# Interface swaps in a minibinder against UPF0145 protein BWY99_00500

The starting design is an 80-residue minibinder that rests its second and third helices against UPF0145 protein BWY99_00500, from Synergistota.

Target sequence: MSNRKIPVLTVDVVPGRKCEYLGCVTASCCLSKSLVQDVASNVRNWTVGGELTRYTDMIDEAVALAAERLGEQARKKGANAVIGFRLSTTSISTGAAEIIAYGTAVRFPELEGK

Starting design: SASEALDALFEELSEEFEEKMSPEEAKASAGFLKGFVEELKEQAKEEGEVSEEEIERKLLEIQAAYQLLLLIYRQRQANQ

Predicted starting complex, target first:
Amino acid sequence: MSNRKIPVLTVDVVPGRKCEYLGCVTASCCLSKSLVQDVASNVRNWTVGGELTRYTDMIDEAVALAAERLGEQARKKGANAVIGFRLSTTSISTGAAEIIAYGTAVRFPELEGK
Amino acid sequence: SASEALDALFEELSEEFEEKMSPEEAKASAGFLKGFVEELKEQAKEEGEVSEEEIERKLLEIQAAYQLLLLIYRQRQANQ
């Protein structure tokens, strides 16, 4: 178990807590062209309540990997947390897509060693 | 609750589809996203105890799916 995994949070500020701002961090995970095309082919055929377990699993894995990589980048800057965690999805030239994670690397003194 | 948070985001994003797409494509995309959200709600129910971090992760997954659907729509418009 990695004791160096740090929290990656969507909040922009933690009220009442001081932190050092260490800069922007980014990370990504690619969604294949075949996945993008598969979703595109199925969007018109789905109705409310269709089972999408395959797609939720694949997106969950990609988001989890992107968040983990984001935390690793932040830790390299001396951070013990990431705030303002956001995602963006963009296309690349081959028709694949990329989930881009980004946020602000910060250090809270109360989280020493994280 | 997890279900309430996921539904609230879905409603917000469904409105955004209507602003960004033709009515026909917005309906199809919202239908797909609704199914995605219902699957995540079912996963949360099966897990029993869902931490705040887990809820936030599922919200990010919904955002990722939403952006993927927008990307697909835009690619179709560019290819026509």

On binder helix 2, F32 and F36 cover a largely hydrophobic patch that includes target V39, V43, Y55 and I59. Helix 3 runs past target D60 and along the strand residues L87 to S91. All structures and binding effects here are computed, not measured. Each variant applies its swaps to the working design, the best binder so far.

## Q67N

Binder Q67, on helix 3, lies against target T89 and hydrogen bonds to the backbone of L87 and T89. Per the model, binding after Q67N moves sharply downward from the start. No reliable pose emerges, possibly because asparagine offers the strand less nonpolar surface.

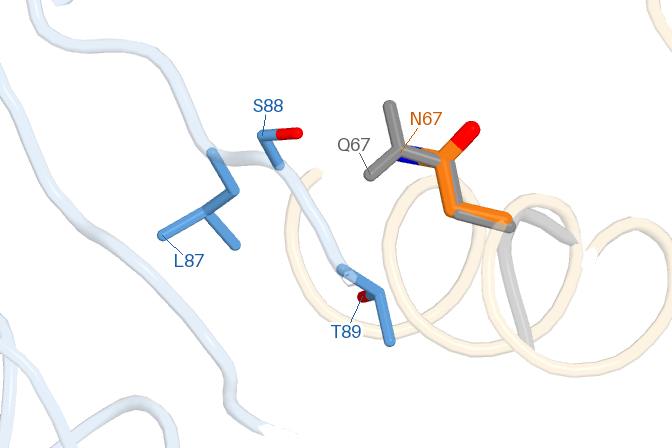
Q67N overlaid on the earlier pose, with the old side chain gray, the new one orange and target L87, S88 and T89 blue. In every panel, a dashed line is a polar contact in that particular model; the text follows the consensus of the predictions, so the two can differ.

## E61Y

Binder E61, on helix 3, touches target I59 and D60, bringing two negative charges together. Given E61Y, predicted binding drops steeply. The binder cannot be placed with confidence, and the ring may be too bulky for this site.

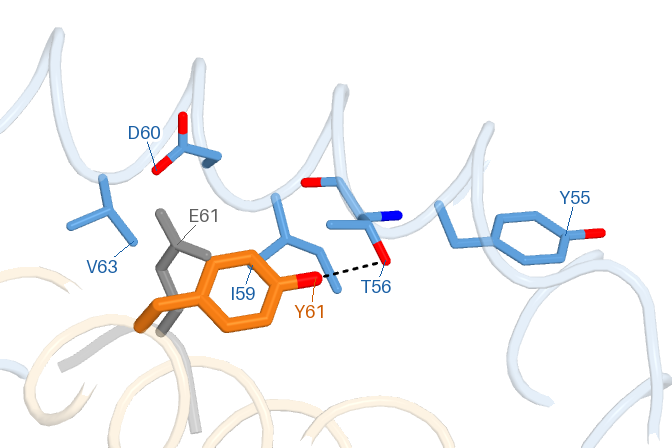
E61Y near target T56, I59, D60 and V63.

## E61Q

The same glutamate beside target I59 and D60 becomes its amide. The computed call for E61Q is that binding is up, and the swap enters the working design.

Q61 still touches D60, so the likely benefit is relief of repulsion with little change in size. Elsewhere, target W46 exchanges binder F32 for K27 and A28. Binder E25 loses its salt bridge to target R44, and Q67 loses a hydrogen bond to the T89 backbone.

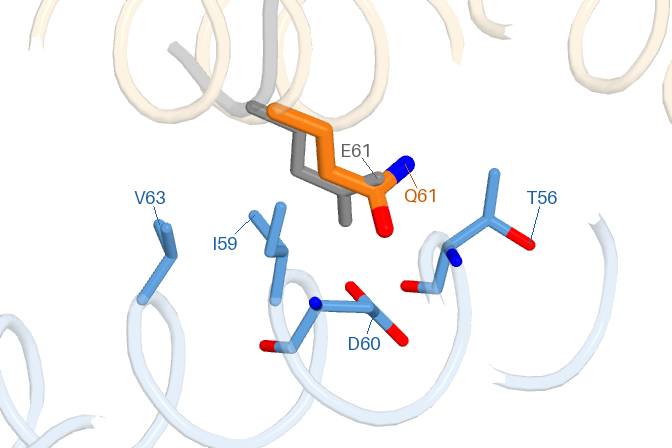
E61Q with target T56, I59, D60 and V63.

## F36N+L40E

On helix 2, binder F36 covers target Y55, T56 and I59, while L40 also meets T56. With F36N+L40E, the binder is expected to bind far less strongly. Its placement becomes uncertain. Lost hydrophobic packing and a new acid near target D60 could both contribute.

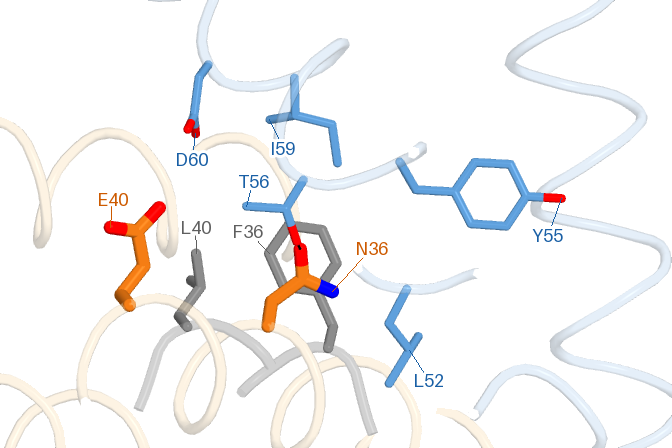
F36N+L40E among target Y55, T56, I59 and D60.

## E24K+F36N

Binder E24, on helix 2, only grazes target W46, whereas F36 sits against Y55, T56 and I59. Modelled binding after E24K+F36N falls well below that of the working design. No dependable pose results. The shared F36N is the suspect in this variant and the previous one, though neither isolates it.

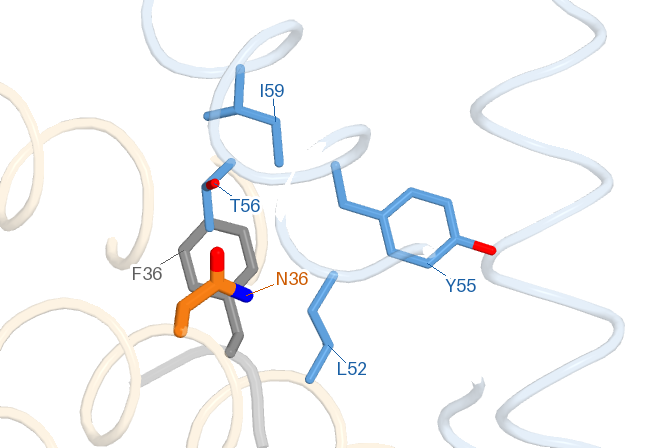
F36N overlaid on the earlier pose, with target L52, Y55, T56 and I59.

## F32S+A65L

Binder F32, on helix 2, contacts target V39, N42, V43 and Y55, and A65, on helix 3, just reaches I59. Given F32S+A65L, predicted binding drops.

S32 hydrogen bonds to the target V43 backbone and touches W46, while L65 meets W46 and I59. Among other shifts, binder K27 and A28 leave W46. The new contacts may not repay the loss of the ring, although this pair alone cannot assign the cost.

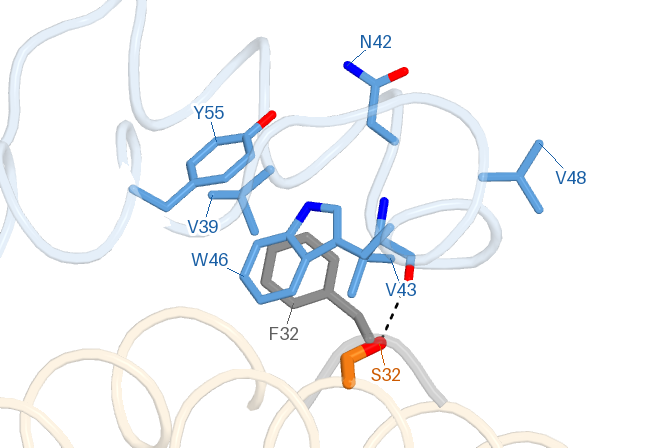
F32S with target V39, N42, V43, W46 and Y55.

## A65K+L69I

On helix 3, binder A65 lightly touches target I59, and L69 brushes V39 and V43. The prediction for A65K+L69I is that binding is far down. The model settles on no trustworthy pose. A charge among nonpolar groups may be costly, as may a β-branched residue within a helix.

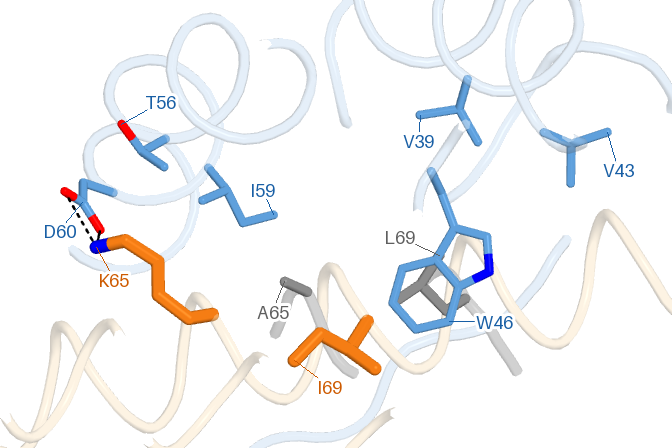
A65K+L69I near target V39, V43, W46 and I59.

## L60N

Binder L60, on helix 3, rests against target V63 and F85. With L60N, the binder is predicted to bind more strongly, and the swap joins E61Q in the working design. N60 only skims target T10, V63, F85 and L87, so the contacts do not explain the gain.

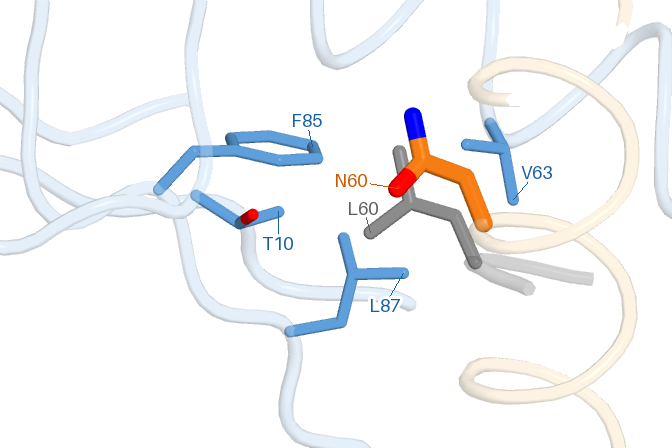
L60N with target T10, V63, F85 and L87.

## E56Q

Binder E56, on helix 3, makes marginal contact with target T10. Per the model, binding after E56Q moves neither up nor down appreciably, and the working design is unchanged. Q56 remains peripheral, which suggests its charge matters little, and binder L68 picks up target V36.

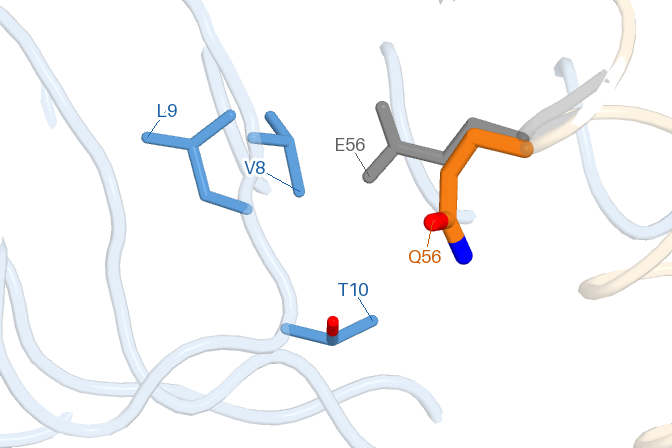
E56Q beside target V8, L9 and T10.

## A65L

Binder A65, which scarcely reaches target I59, is now swapped alone. Given A65L, computed binding stays about level, and alanine is retained. L65 and Q61 both settle against I59 without evident benefit. This points to F32S as the cost in F32S+A65L, although that variant lacks L60N.

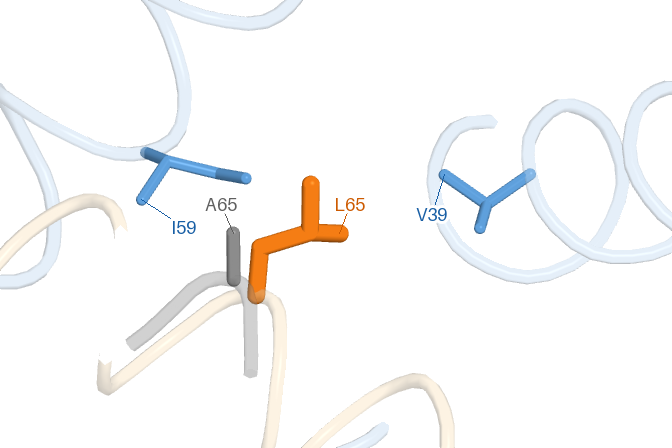
A65L with target V39 and I59.

## L40K

Binder L40 leans on target T56. The model's call for L40K is that binding is sharply down.

K40 forms a salt bridge with target D60, but its neighbors rearrange. Binder F36 loses target Y55, and E24 loses W46. Binder E39 leaves L52, hydrogen bonds to T56 and approaches the like-charged target D57. Disturbed packing along helix 2 probably outweighs the new ion pair.

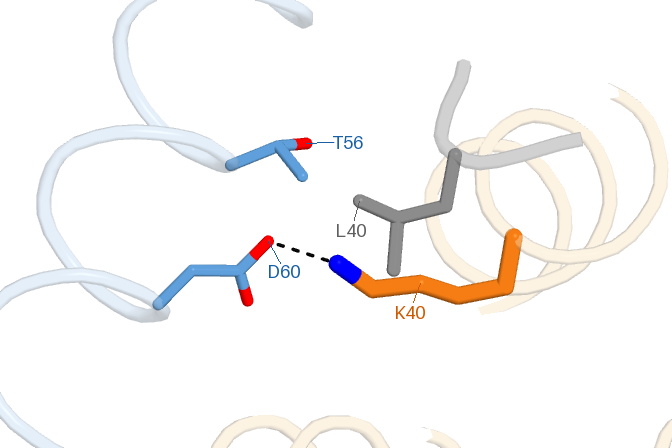
L40K with target T56 and D60.

## R57N

In the working design, binder R57 on helix 3 forms a salt bridge with target D60. With R57N, the binder is expected to bind much less strongly. N57 hardly reaches D60, the pose shifts, and binder E24 and A28 lose target W46. The long, positive arginine appears to help hold the binder in position.

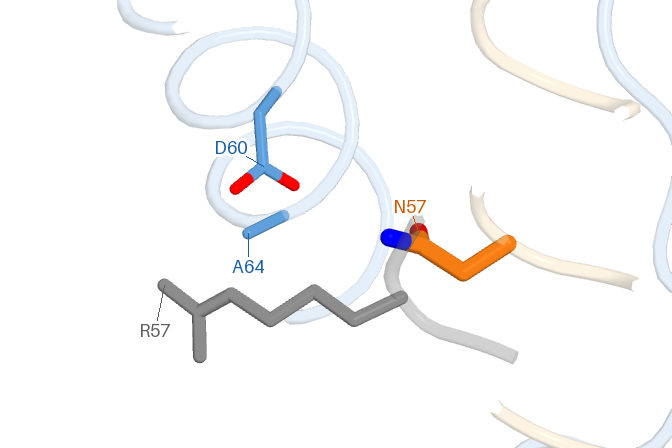
R57N with target D60 and A64.

## E39Y+Q67M

Binder E39, on helix 2, touches target L52, T53 and T56 and hydrogen bonds to T53. Binder Q67 now lies along L87, S88 and T89, with a backbone hydrogen bond to T89. Modelled binding after E39Y+Q67M moves steeply downward.

Y39 keeps T53 and T56 but loses L52 and the hydrogen bond, while M67 loses L87. Binder Q43 and E24 give up their links to target T56 and W46, though E25 regains R44. The weakened polar network on helix 2 is a plausible cause, but either swap could be responsible.

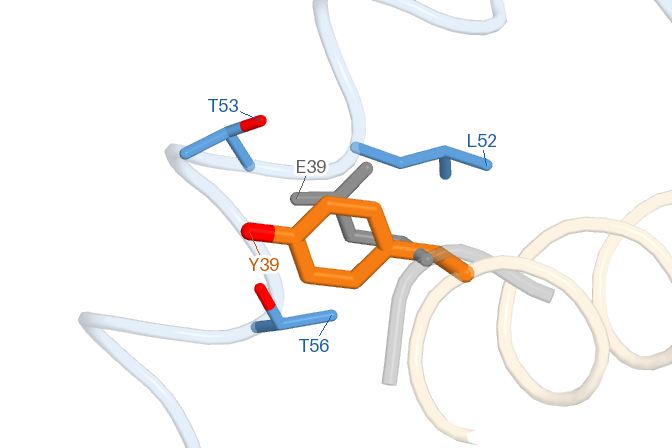
E39Y with target L52, T53 and T56.

## F32D

Binder F32 spans target V39, N42, V43 and Y55. Given F32D, predicted binding drops heavily. No credible pose is found, probably because a small, charged side chain suits this mostly nonpolar patch poorly.

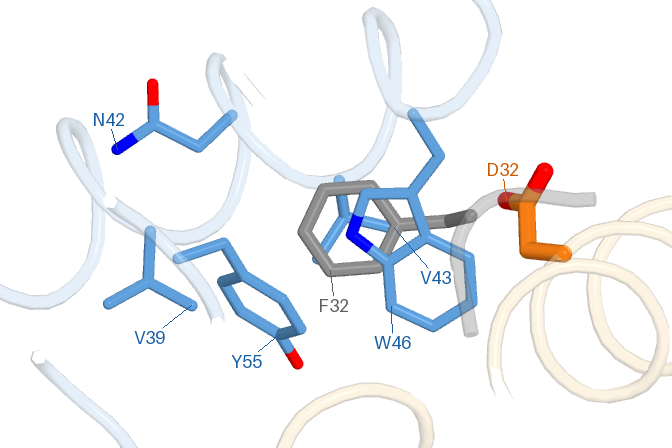
F32D among target V39, N42, V43, W46 and Y55.

## A64Y+Q67L

Binder A64, on helix 3, lightly contacts target I59, V63, L87 and I99, while Q67 follows the strand from L87 to T89. The computed verdict on A64Y+Q67L is that binding is far down. The pose is unresolved. Tyrosine may overfill the space around position 64, but this variant does not separate the swaps.

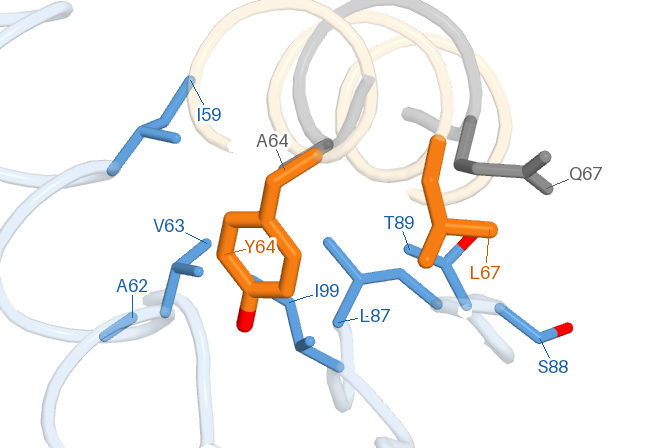
A64Y+Q67L overlaid on the earlier pose, with target I59, V63, L87, T89 and I99.

## E24M

Binder E24 rests on target W46 in the working design. With E24M, the binder is predicted to bind about as strongly, and glutamate stays. M24 makes the same contact, which suggests that either long side chain can lie against the ring.

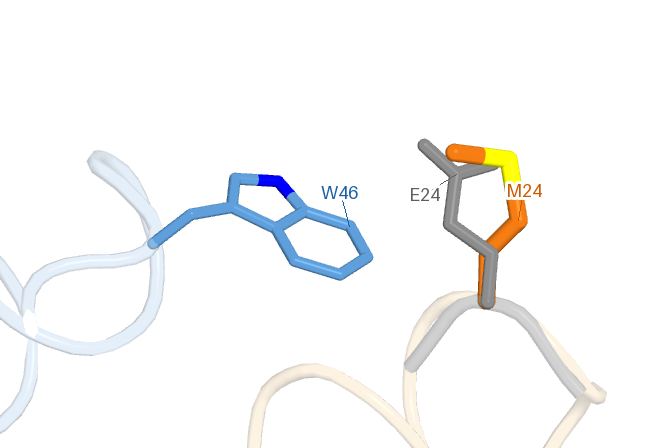
E24M beside target W46.

## F32L

The binder ring that meets target V39, N42, V43 and Y55 becomes an aliphatic side chain. Per the model, binding after F32L moves far downward. The binder has no well-defined placement. Hydrophobicity alone seems insufficient, and the size and flat face of phenylalanine probably matter. Why the serine-containing variant suffers less is unclear.

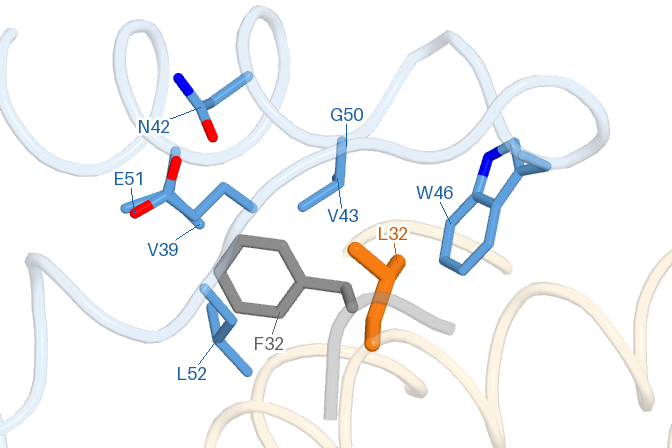
F32L with target V39, N42, V43, W46 and L52.

## E56Q+Q67L

Binder E56 grazes target T10, and Q67 lines L87, S88 and T89. Given E56Q+Q67L, predicted binding rises, and both swaps are kept.

Q56 stays peripheral, and binder E24 loses target W46. L67 preserves the strand contacts and the backbone hydrogen bond to T89. Because E56Q alone is neutral in the same design, Q67L likely supplies the gain, perhaps through a better nonpolar match to L87. That also implicates A64Y in the loss with A64Y+Q67L.

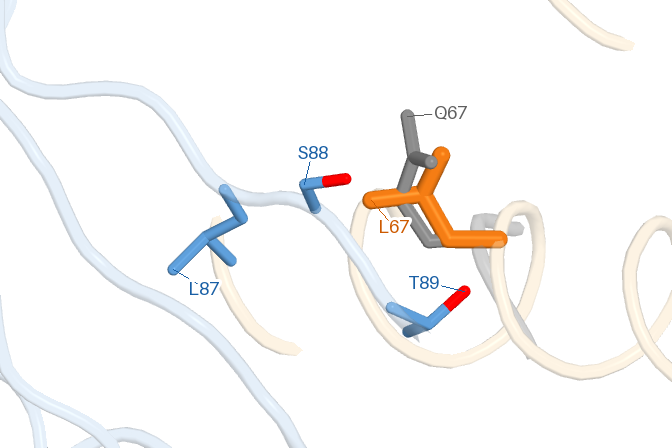
Q67L with target L87, S88 and T89.

## E56Q+L60N+E61Q+Q67L

The best design overall carries these swaps, all on helix 3, and is predicted to bind far better than the start.

Final design: SASEALDALFEELSEEFEEKMSPEEAKASAGFLKGFVEELKEQAKEEGEVSEEEIQRKLNQIQAAYLLLLLIYRQRQANQ

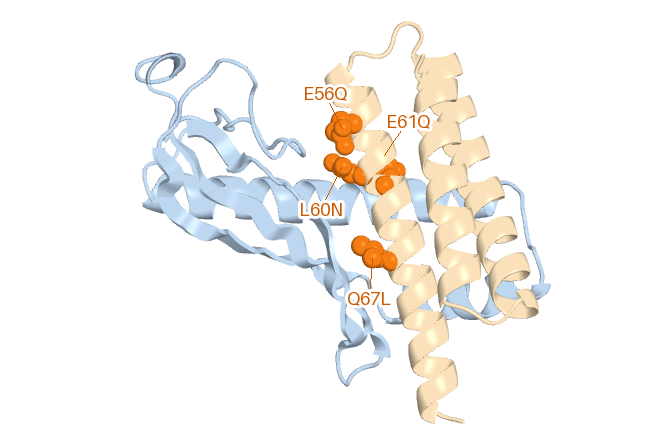
The final complex, with the target pale blue, the binder pale orange and the side chains changed by E56Q+L60N+E61Q+Q67L as orange spheres.

## What the target wants from a binder

On binder helix 2, the predictions favor phenylalanine at 32 against target V39, V43 and Y55, and leucine at 40 against T56. They also support F36 over target Y55 and I59, and E39 hydrogen bonded to T53, though that evidence comes only from paired swaps.

On helix 3, they favor answering target D60 with arginine at 57 and neutral glutamine at 61. Leucine suits position 67 along the target strand, and asparagine is preferred to leucine at binder position 60 for reasons the contacts leave open. Binder L68, L71 and I72 add nonpolar packing but are untested. Positions 24 and 56 tolerate the single swaps tried, as does 65 with leucine.

The predictions disfavor replacing the ring at 32, charging position 40, giving up the salt bridge at 57, and placing tyrosine at 61, asparagine at 67 or, probably, a bulky residue at 64. They give no reward for a new salt bridge or hydrogen bond that comes at the expense of the hydrophobic packing on helix 2.